# A minibinder at the surface of cytochrome c6

The starting design was a 65-residue minibinder with three helices and a loop leading into the third. It had no reliably predicted position on its target, cytochrome c6, a small electron carrier of photosynthesis. All structures and binding effects described here came from computation, not measurement.

Target sequence: MKTLLTILALTLVTLTTWLSTPAFAADIADGAKVFSANCAACHMGGGNVVMANKTLKKEALEQFGMNSADAIMYQVQNGKNAMPAFGGRLSEAQIENVAAYVLDQSSKNWAG

Starting binder sequence: DDEEKEKAATKFMQKMFELKRLAKAAGGDPDATAVLREQARKIGKESDFVNKDLFEKFLDKFFSQ

Backbone model:
């Protein structure tokens, strides 16, 4: 009885520690800093100075197939046409964080 | 069409980065930076694909880095 209860308690503790592993989520506050330092010159307010129709607003992201973290991360890392590549200058975490920031802001129409 | 606009946008940004490189090579001299920023402003005003509403803010941030 006591040894079975002790084994069950130990297994429950170890199981809960495995189920309670911290979820690694993008850091939107860091993404905002990355955006301000690297992207805002061209993308201020979710716009696009150079290609006025290719904004970071939700509707434009959907129209151009950019409404996903993976698509935004790929373009930030590799660049495209007038947009420079950042893969040698930003860490993968910074690229993930800025992509999450862009999606968060696009869902709020860049209202802050 | 869109492909021609993208080529023009690419050339435009190549010129913007060239002007920024020249401003940095001048050691951040405010007079040299002002001349190069005015050159960038003229090029942007002559472009028909540039977002005119955002362009002045772009110049401020782009040449301040």
């Amino acid at each position: 009885m006591k040894t079975l209860l002790t084994i069950l308690a130990l297994t429950l503790v170890t199981l809960t520690t495995w189920l309670s592993t911290p979820a690694f989520a993008a850091d939107i506050a860091d993404g905002a800093k990355v955006f301000s330092a690297n992207c805002a010159a061209c993308h201020m307010g979710g716009g696009n100075v150079v290609m006025a129709n290719k904004t970071l607003k939700k509707e434009a992201l959907e129209q151009f197939g950019m409404n996903s973290a993976d698509a935004i991360m790929y373009q930030v890392q590799n660049g495209k046409n007038a947009m420079p590549a950042f893969g040698g200058r930003l860490s993968e975490a910074q690229i993930e964080n800025v992509a999450a920031y862009v999606l968060d802001q696009s869902s709020k129409n860049w209202a802050g | 069409d869109d492909e021609e606009k993208e080529k023009a946008a690419t050339k435009f940004m190549q010129k913007m980065f060239e002007l920024k490189r020249l401003a940095k090579a001048a050691g951040g001299d405010p007079d040299a930076t002002a001349v190069l920023r005015e050159q960038a402003r003229k090029i942007g005003k002559e472009s028909d694909f540039v977002n005119k509403d955002l362009f002045e803010k772009f110049l401020d941030k782009f040449f301040s880095q």

Each step made substitutions in the running best, initially the starting design. Substituted residues always belong to the binder.

## The first helix and the loop

The first step put valine in place of Lys5 and tryptophan in place of Ala9, and predicted binding deteriorated relative to the running best. Both substitutions added hydrophobic surface to the first helix. Neither design could be placed reliably on the target, so no contact explained the loss, and the pair was dropped.

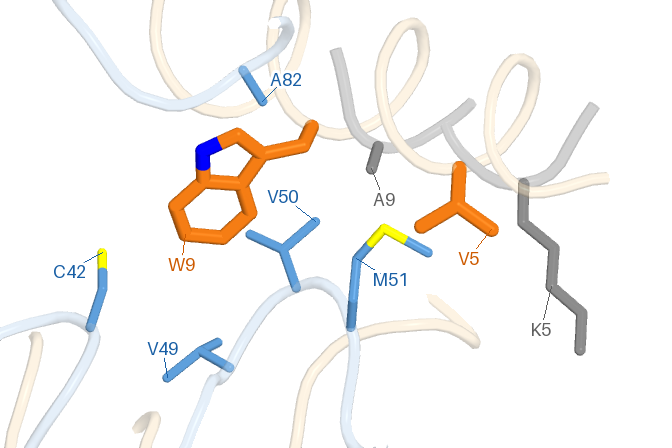
Valine in place of Lys5 and tryptophan in place of Ala9, with old side chains gray, new ones orange, and target residues Cys42, Val49, Val50, Met51 and Ala82 blue. These views use one predicted model apiece and draw its polar contacts as dashes; the text goes by what most predictions agree on, which may be fewer bonds.

With glutamine in place of Phe49, in the loop, predicted affinity improved. The binder now took up a definite position, with the backbone of its Gln49 hydrogen-bonded to that of the target's Ala52. Phenylalanine has the same backbone groups, so the benefit was probably indirect: a flexible, polar side chain may have let the loop settle where a large ring did not. This became the running best.

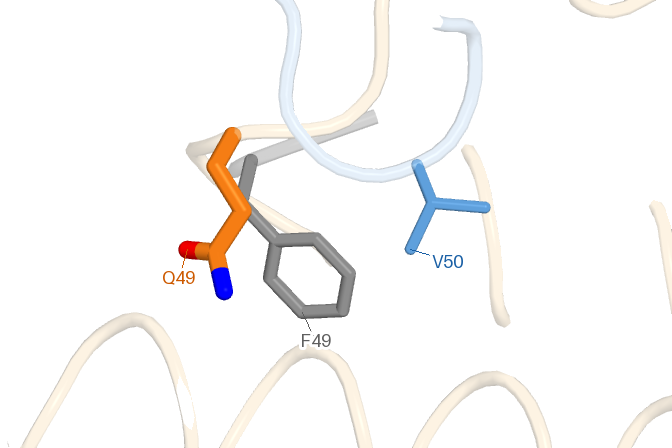
Glutamine in place of Phe49, shown with the target's Val50.

Tyrosine in place of Gln49 seemed to hurt modelled binding. The defined position was lost, including the backbone bond to the target's Ala52. Tyrosine is phenylalanine with a hydroxyl, and that added polarity apparently did not make a large ring acceptable here. Glutamine stayed.

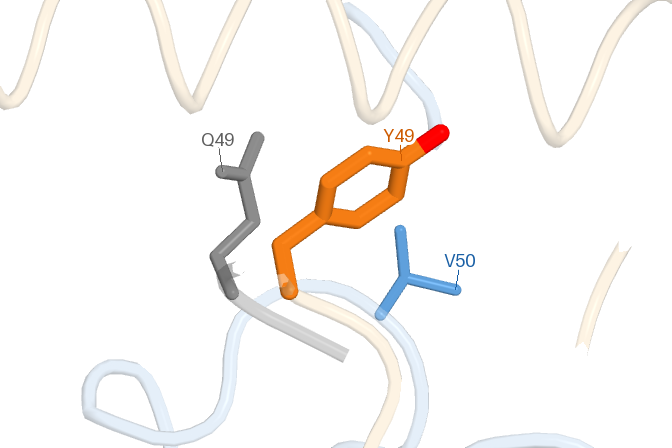
Tyrosine in place of Gln49, shown with the target's Val50.

## Around the target's Val49

With serine in place of Thr10, serine in place of Asn51 and isoleucine in place of Lys57, the interaction was predicted to be disfavoured. In the running best, Thr10 grazed the target's Asn81 and Ala82, and Lys57 lay against the target's Met44. The loop's Asn51 rested on the target's Val49 and Ala52, sharing a backbone hydrogen bond with the former. The variant had no dependable placement and was discarded. With separate regions changed together, no single substitution could be blamed.

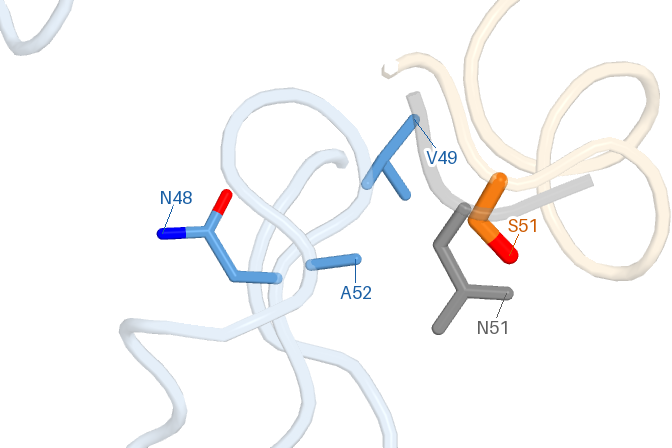
Serine in place of Asn51, with the target's Asn48, Val49 and Ala52.

The next step put leucine in place of Glu6, methionine in place of Leu54 and asparagine in place of Phe58, and computed binding deteriorated. On the first helix, Glu6 had formed a salt bridge with the target's Lys54 and a hydrogen bond to its Asn81, neither of which a leucine side chain can supply. The binder's Leu54 had touched the target's Gly47 and Val49, while Phe58 covered the target's Ala41, Cys42 and Val49. Losing either the charge pairing or the hydrophobic cover might explain why this variant found no settled position. It was set aside.

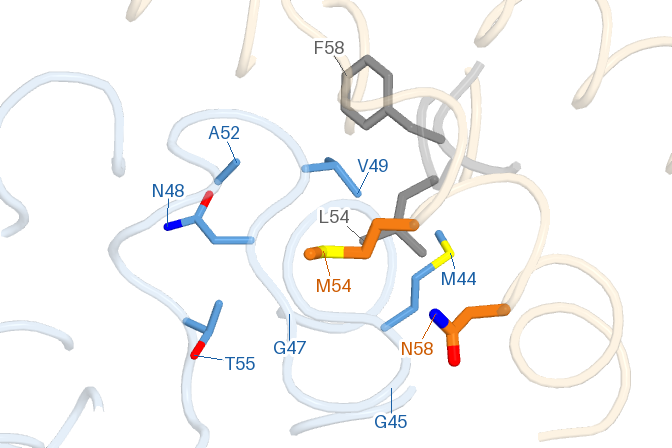
Methionine in place of Leu54 and asparagine in place of Phe58, with target residues including Met44, Gly47 and Val49.

After phenylalanine in place of Gln49, glutamate in place of Asp53 and asparagine in place of Leu54, predicted affinity was reduced. Of these loop residues, Asp53 had made no lasting contact, whereas Gln49 had bonded to the target's Ala52 and Leu54 had met its Gly47 and Val49. The placement became uncertain again. The returning phenylalanine was the natural suspect, given the starting design, but was not isolated here. None of the three was kept.

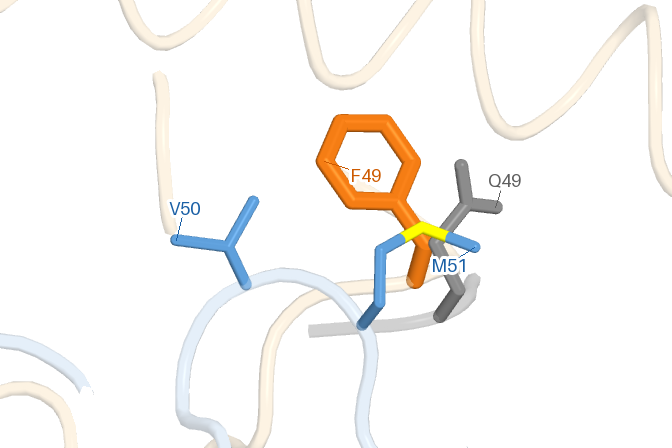
Phenylalanine in place of Gln49, with the target's Val50 and Met51.

## The faces of the first and third helices

Valine in place of Thr10 seemed to help predicted binding. Where threonine had only brushed the target's Asn81 and Ala82, valine sat against them, and Lys5, on the same binder helix, gained contact with the target's Met51. Valine has nearly threonine's shape, with a methyl instead of the hydroxyl, so the site probably preferred a nonpolar surface. The substitution was carried forward.

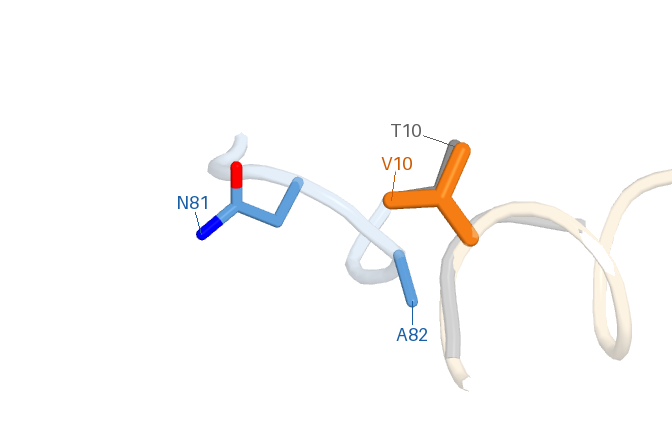
Valine in place of Thr10, with the target's Asn81 and Ala82.

With leucine in place of Phe58, on the third helix, the modelled interaction was disfavoured. Leucine still reached the target's Ala41 and Val49 but no longer its Cys42. Elsewhere, the binder's Leu54 picked up the target's Asn48, while its Lys5 and Gln49 lost the target's Met51. Hydrophobic character alone was apparently insufficient, and the ring's reach may have helped seat the whole binder. Phenylalanine remained.

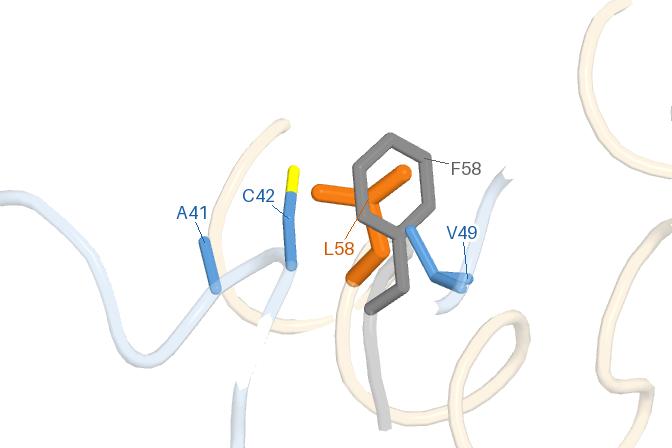
Leucine in place of Phe58, with the target's Ala41, Cys42 and Val49.

Next came isoleucine in place of Lys61 and alanine in place of Ser64, and predicted binding improved on the running best. Lysine had lain against the target's Ala40 and Ala41; isoleucine met its Ala41 and Met44, plausibly a good match for a branched hydrocarbon. The binder's position 64 made no stable contact before or after, although alanine may have steadied the third helix. Both substitutions were kept.

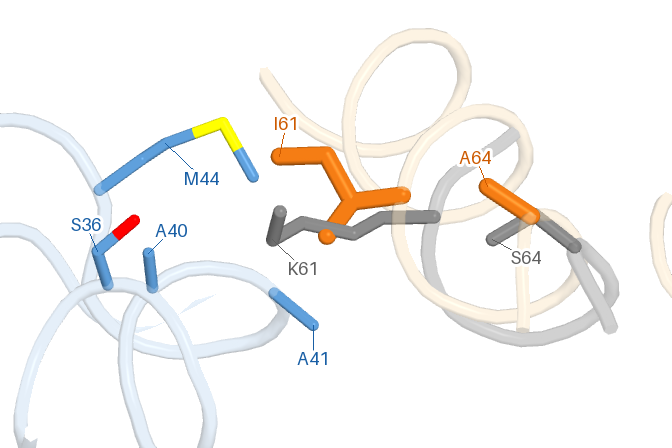
Isoleucine in place of Lys61 and alanine in place of Ser64, with the target's Ser36, Ala40, Ala41 and Met44.

## The loop and its neighbouring helix

After aspartate in place of Asn51 and asparagine in place of Leu54, computed affinity improved. Aspartate, similar in shape to asparagine, preserved the backbone bond to the target's Val49 and the contacts with its Val49 and Ala52. The binder's new Asn54 only skimmed that valine, on which leucine had rested. These contacts did not explain the gain, but the pair entered the running best.

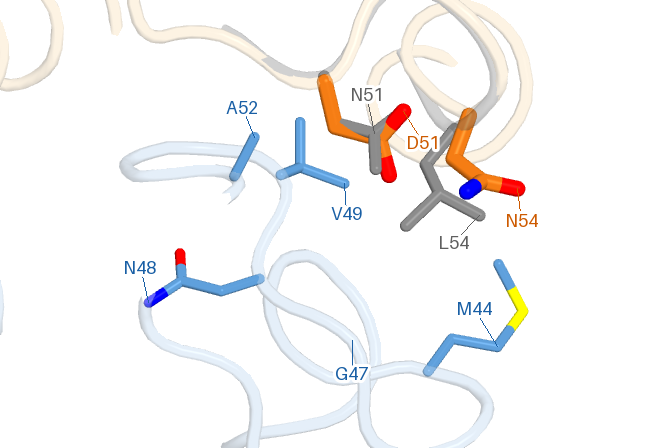
Aspartate in place of Asn51 and asparagine in place of Leu54, with target residues including Asn48, Val49 and Ala52.

Methionine in place of Val10, leucine in place of Gln49 and arginine in place of Ile61 together seemed to hurt predicted binding severely. Valine had fitted against the target's Asn81 and Ala82, glutamine against its Met51 and Ala52, and isoleucine against its Ala41 and Met44. No trustworthy placement survived. A longer side chain on the first helix, lost polarity in the loop and a charge facing a nonpolar patch could each have contributed. The variant was dropped.

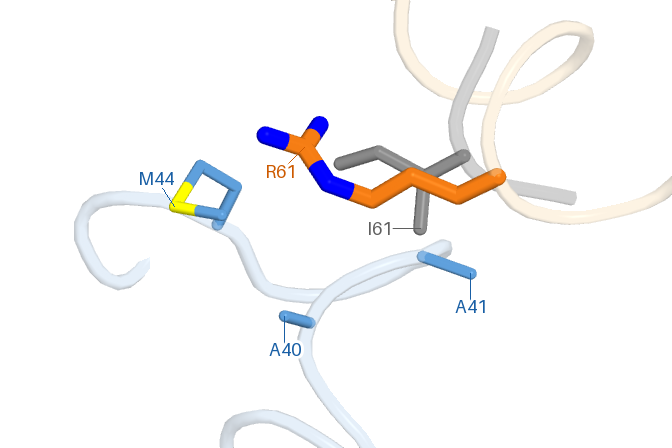
Arginine in place of Ile61, with the target's Ala40, Ala41 and Met44.

With histidine in place of Gln49, tyrosine in place of Asn54 and proline in place of Lys57, the interaction was expected to be disfavoured. Yet histidine kept glutamine's contacts with the target's Met51 and Ala52 and added a hydrogen bond to the backbone of the target's Val50. Tyrosine traded a faint contact with the target's Val49 for its Met44, which proline touched as lysine had. The contacts offered no clear explanation, though proline lacks a backbone amide hydrogen and may have strained the third helix. The running best stood.

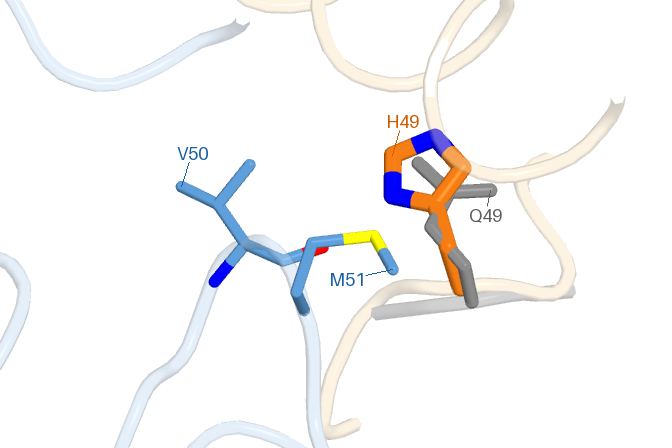
Histidine in place of Gln49, with the target's Val50 and Met51.

The following step put leucine in place of the binder's Val50 and methionine in place of Asp51, and predicted binding deteriorated sharply. Valine had lightly touched the target's Val49, Val50 and Ala52; leucine brushed only the first. Methionine still lay on the target's Val49 but lost aspartate's backbone bond to it and the contact with Ala52. The binder's Gln49 also lost the target's Met51 and its backbone bond to Ala52, and the binder's Phe12 left the target's Val50.

New contacts, from the binder's Phe62 to the target's Ala41 and from its Gln65 to the target's Ala37 and Asn38, did not compensate. The larger side chains had probably disturbed the loop's backbone pairing, and neither was retained.

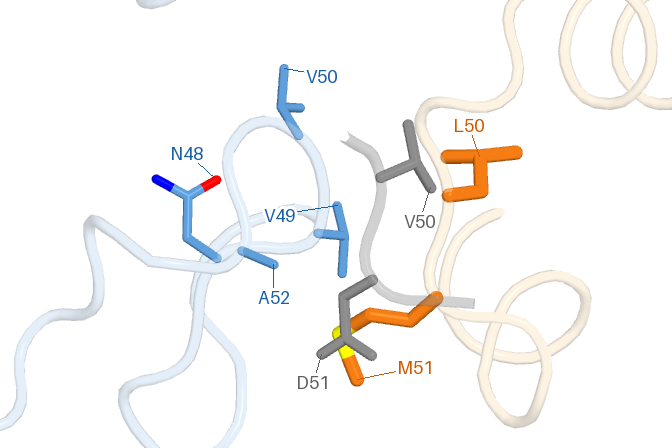
Leucine in place of the binder's Val50 and methionine in place of Asp51, with the target's Asn48, Val49, Val50 and Ala52.

After lysine in place of Ile61, modelled affinity was reduced. Both side chains touched the target's Ala41 and Met44, so the difference probably lay in chemistry, with a flexible, charged residue suiting this nonpolar patch less well. This reversal isolated a benefit of isoleucine, which had first arrived alongside the binder's Ala64. Isoleucine stayed.

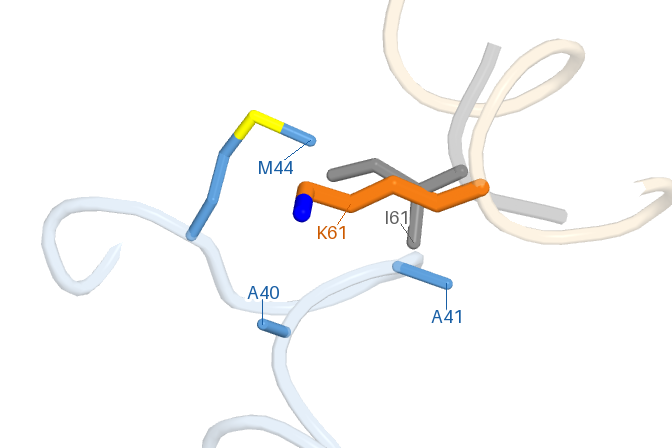
Lysine in place of Ile61, with the target's Ala40, Ala41 and Met44.

## Along the first helix and beyond

Tryptophan in place of Ala9, valine in place of Phe12 and tyrosine in place of Phe58 seemed to hurt computed binding greatly. Alanine had sat against the target's Met51, Phe12 against its Val50, and Phe58 against its Ala41, Cys42 and Val49. The variant could not be positioned reliably and was discarded. Crowding by tryptophan, a gap left by valine and a buried tyrosine hydroxyl were all plausible causes that this step could not separate.

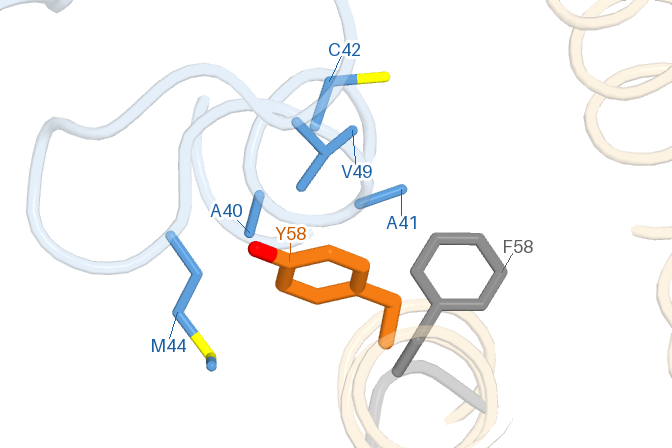
Tyrosine in place of Phe58, with the old binder overlaid on the new pose and the target's Ala40, Ala41, Cys42, Met44 and Val49 drawn.

With serine in place of Asp1, glutamate in place of Asp2 and lysine in place of Arg37, the interaction was predicted to be favoured. The binder's Asp2 had lacked a steady partner, whereas glutamate, longer by a methylene, hydrogen-bonded to the target's Asn53. Neither the binder's first residue nor position 37, on its second helix, held a contact before or after. The new bond was a plausible but unisolated source of the gain, and all three substitutions were kept.

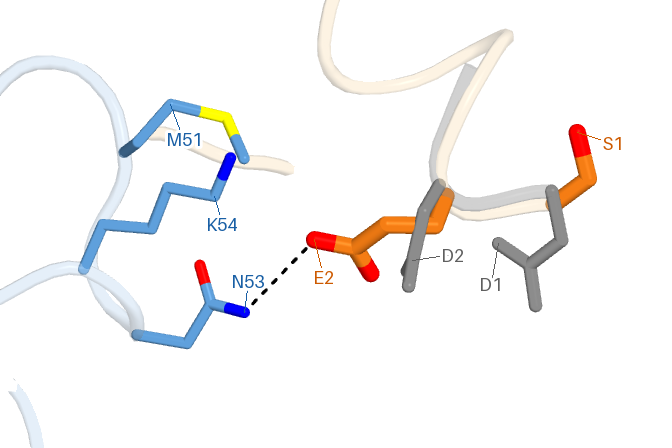
Serine in place of Asp1 and glutamate in place of Asp2, with the target's Met51, Asn53 and Lys54.

## The whole interface

That design was the overall best, with a confidently modelled interface and far better predicted binding than the start. It carried Ser1, Glu2, Val10, Lys37, Gln49, Asp51, Asn54, Ile61 and Ala64.

Final binder sequence: SEEEKEKAAVKFMQKMFELKRLAKAAGGDPDATAVLKEQARKIGKESDQVDKDNFEKFLDIFFAQ

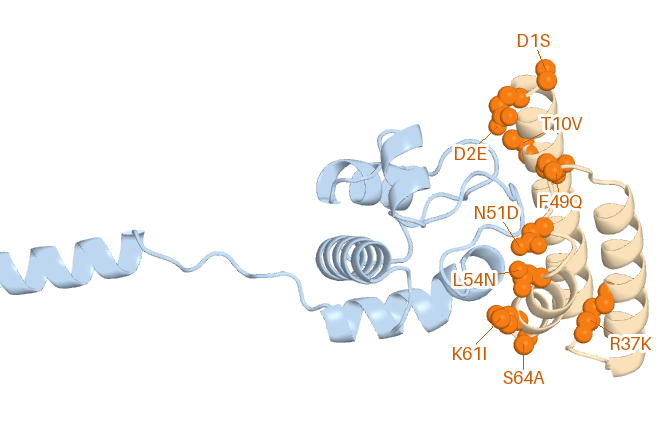
The final complex, with the target pale blue, the binder pale orange and side chains that differ from the start as orange spheres.

The predictions favoured a binder loop that paired its backbone with the target's Val49 and Ala52, using glutamine at binder position 49 and a short polar residue at 51. They also favoured nonpolar cover on either side: the binder's Phe58 and Ile61 over the target's Ala41, Cys42, Met44 and Val49, and its Val10 against the target's Asn81 and Ala82. The binder's Ala9, Phe12 and Met13 extended this cover across the target's Val50 and Met51, while its Glu2 and Glu6 supplied polar partners for the target's Asn53, Lys54 and Asn81, though none of these was tested alone.

The predictions argued against phenylalanine or tyrosine at binder position 49, leucine at 58 and lysine at 61. Less certainly, because the substitutions came in groups, they disfavoured tryptophan at 9, proline at 57 and larger hydrophobic residues at 50 and 51.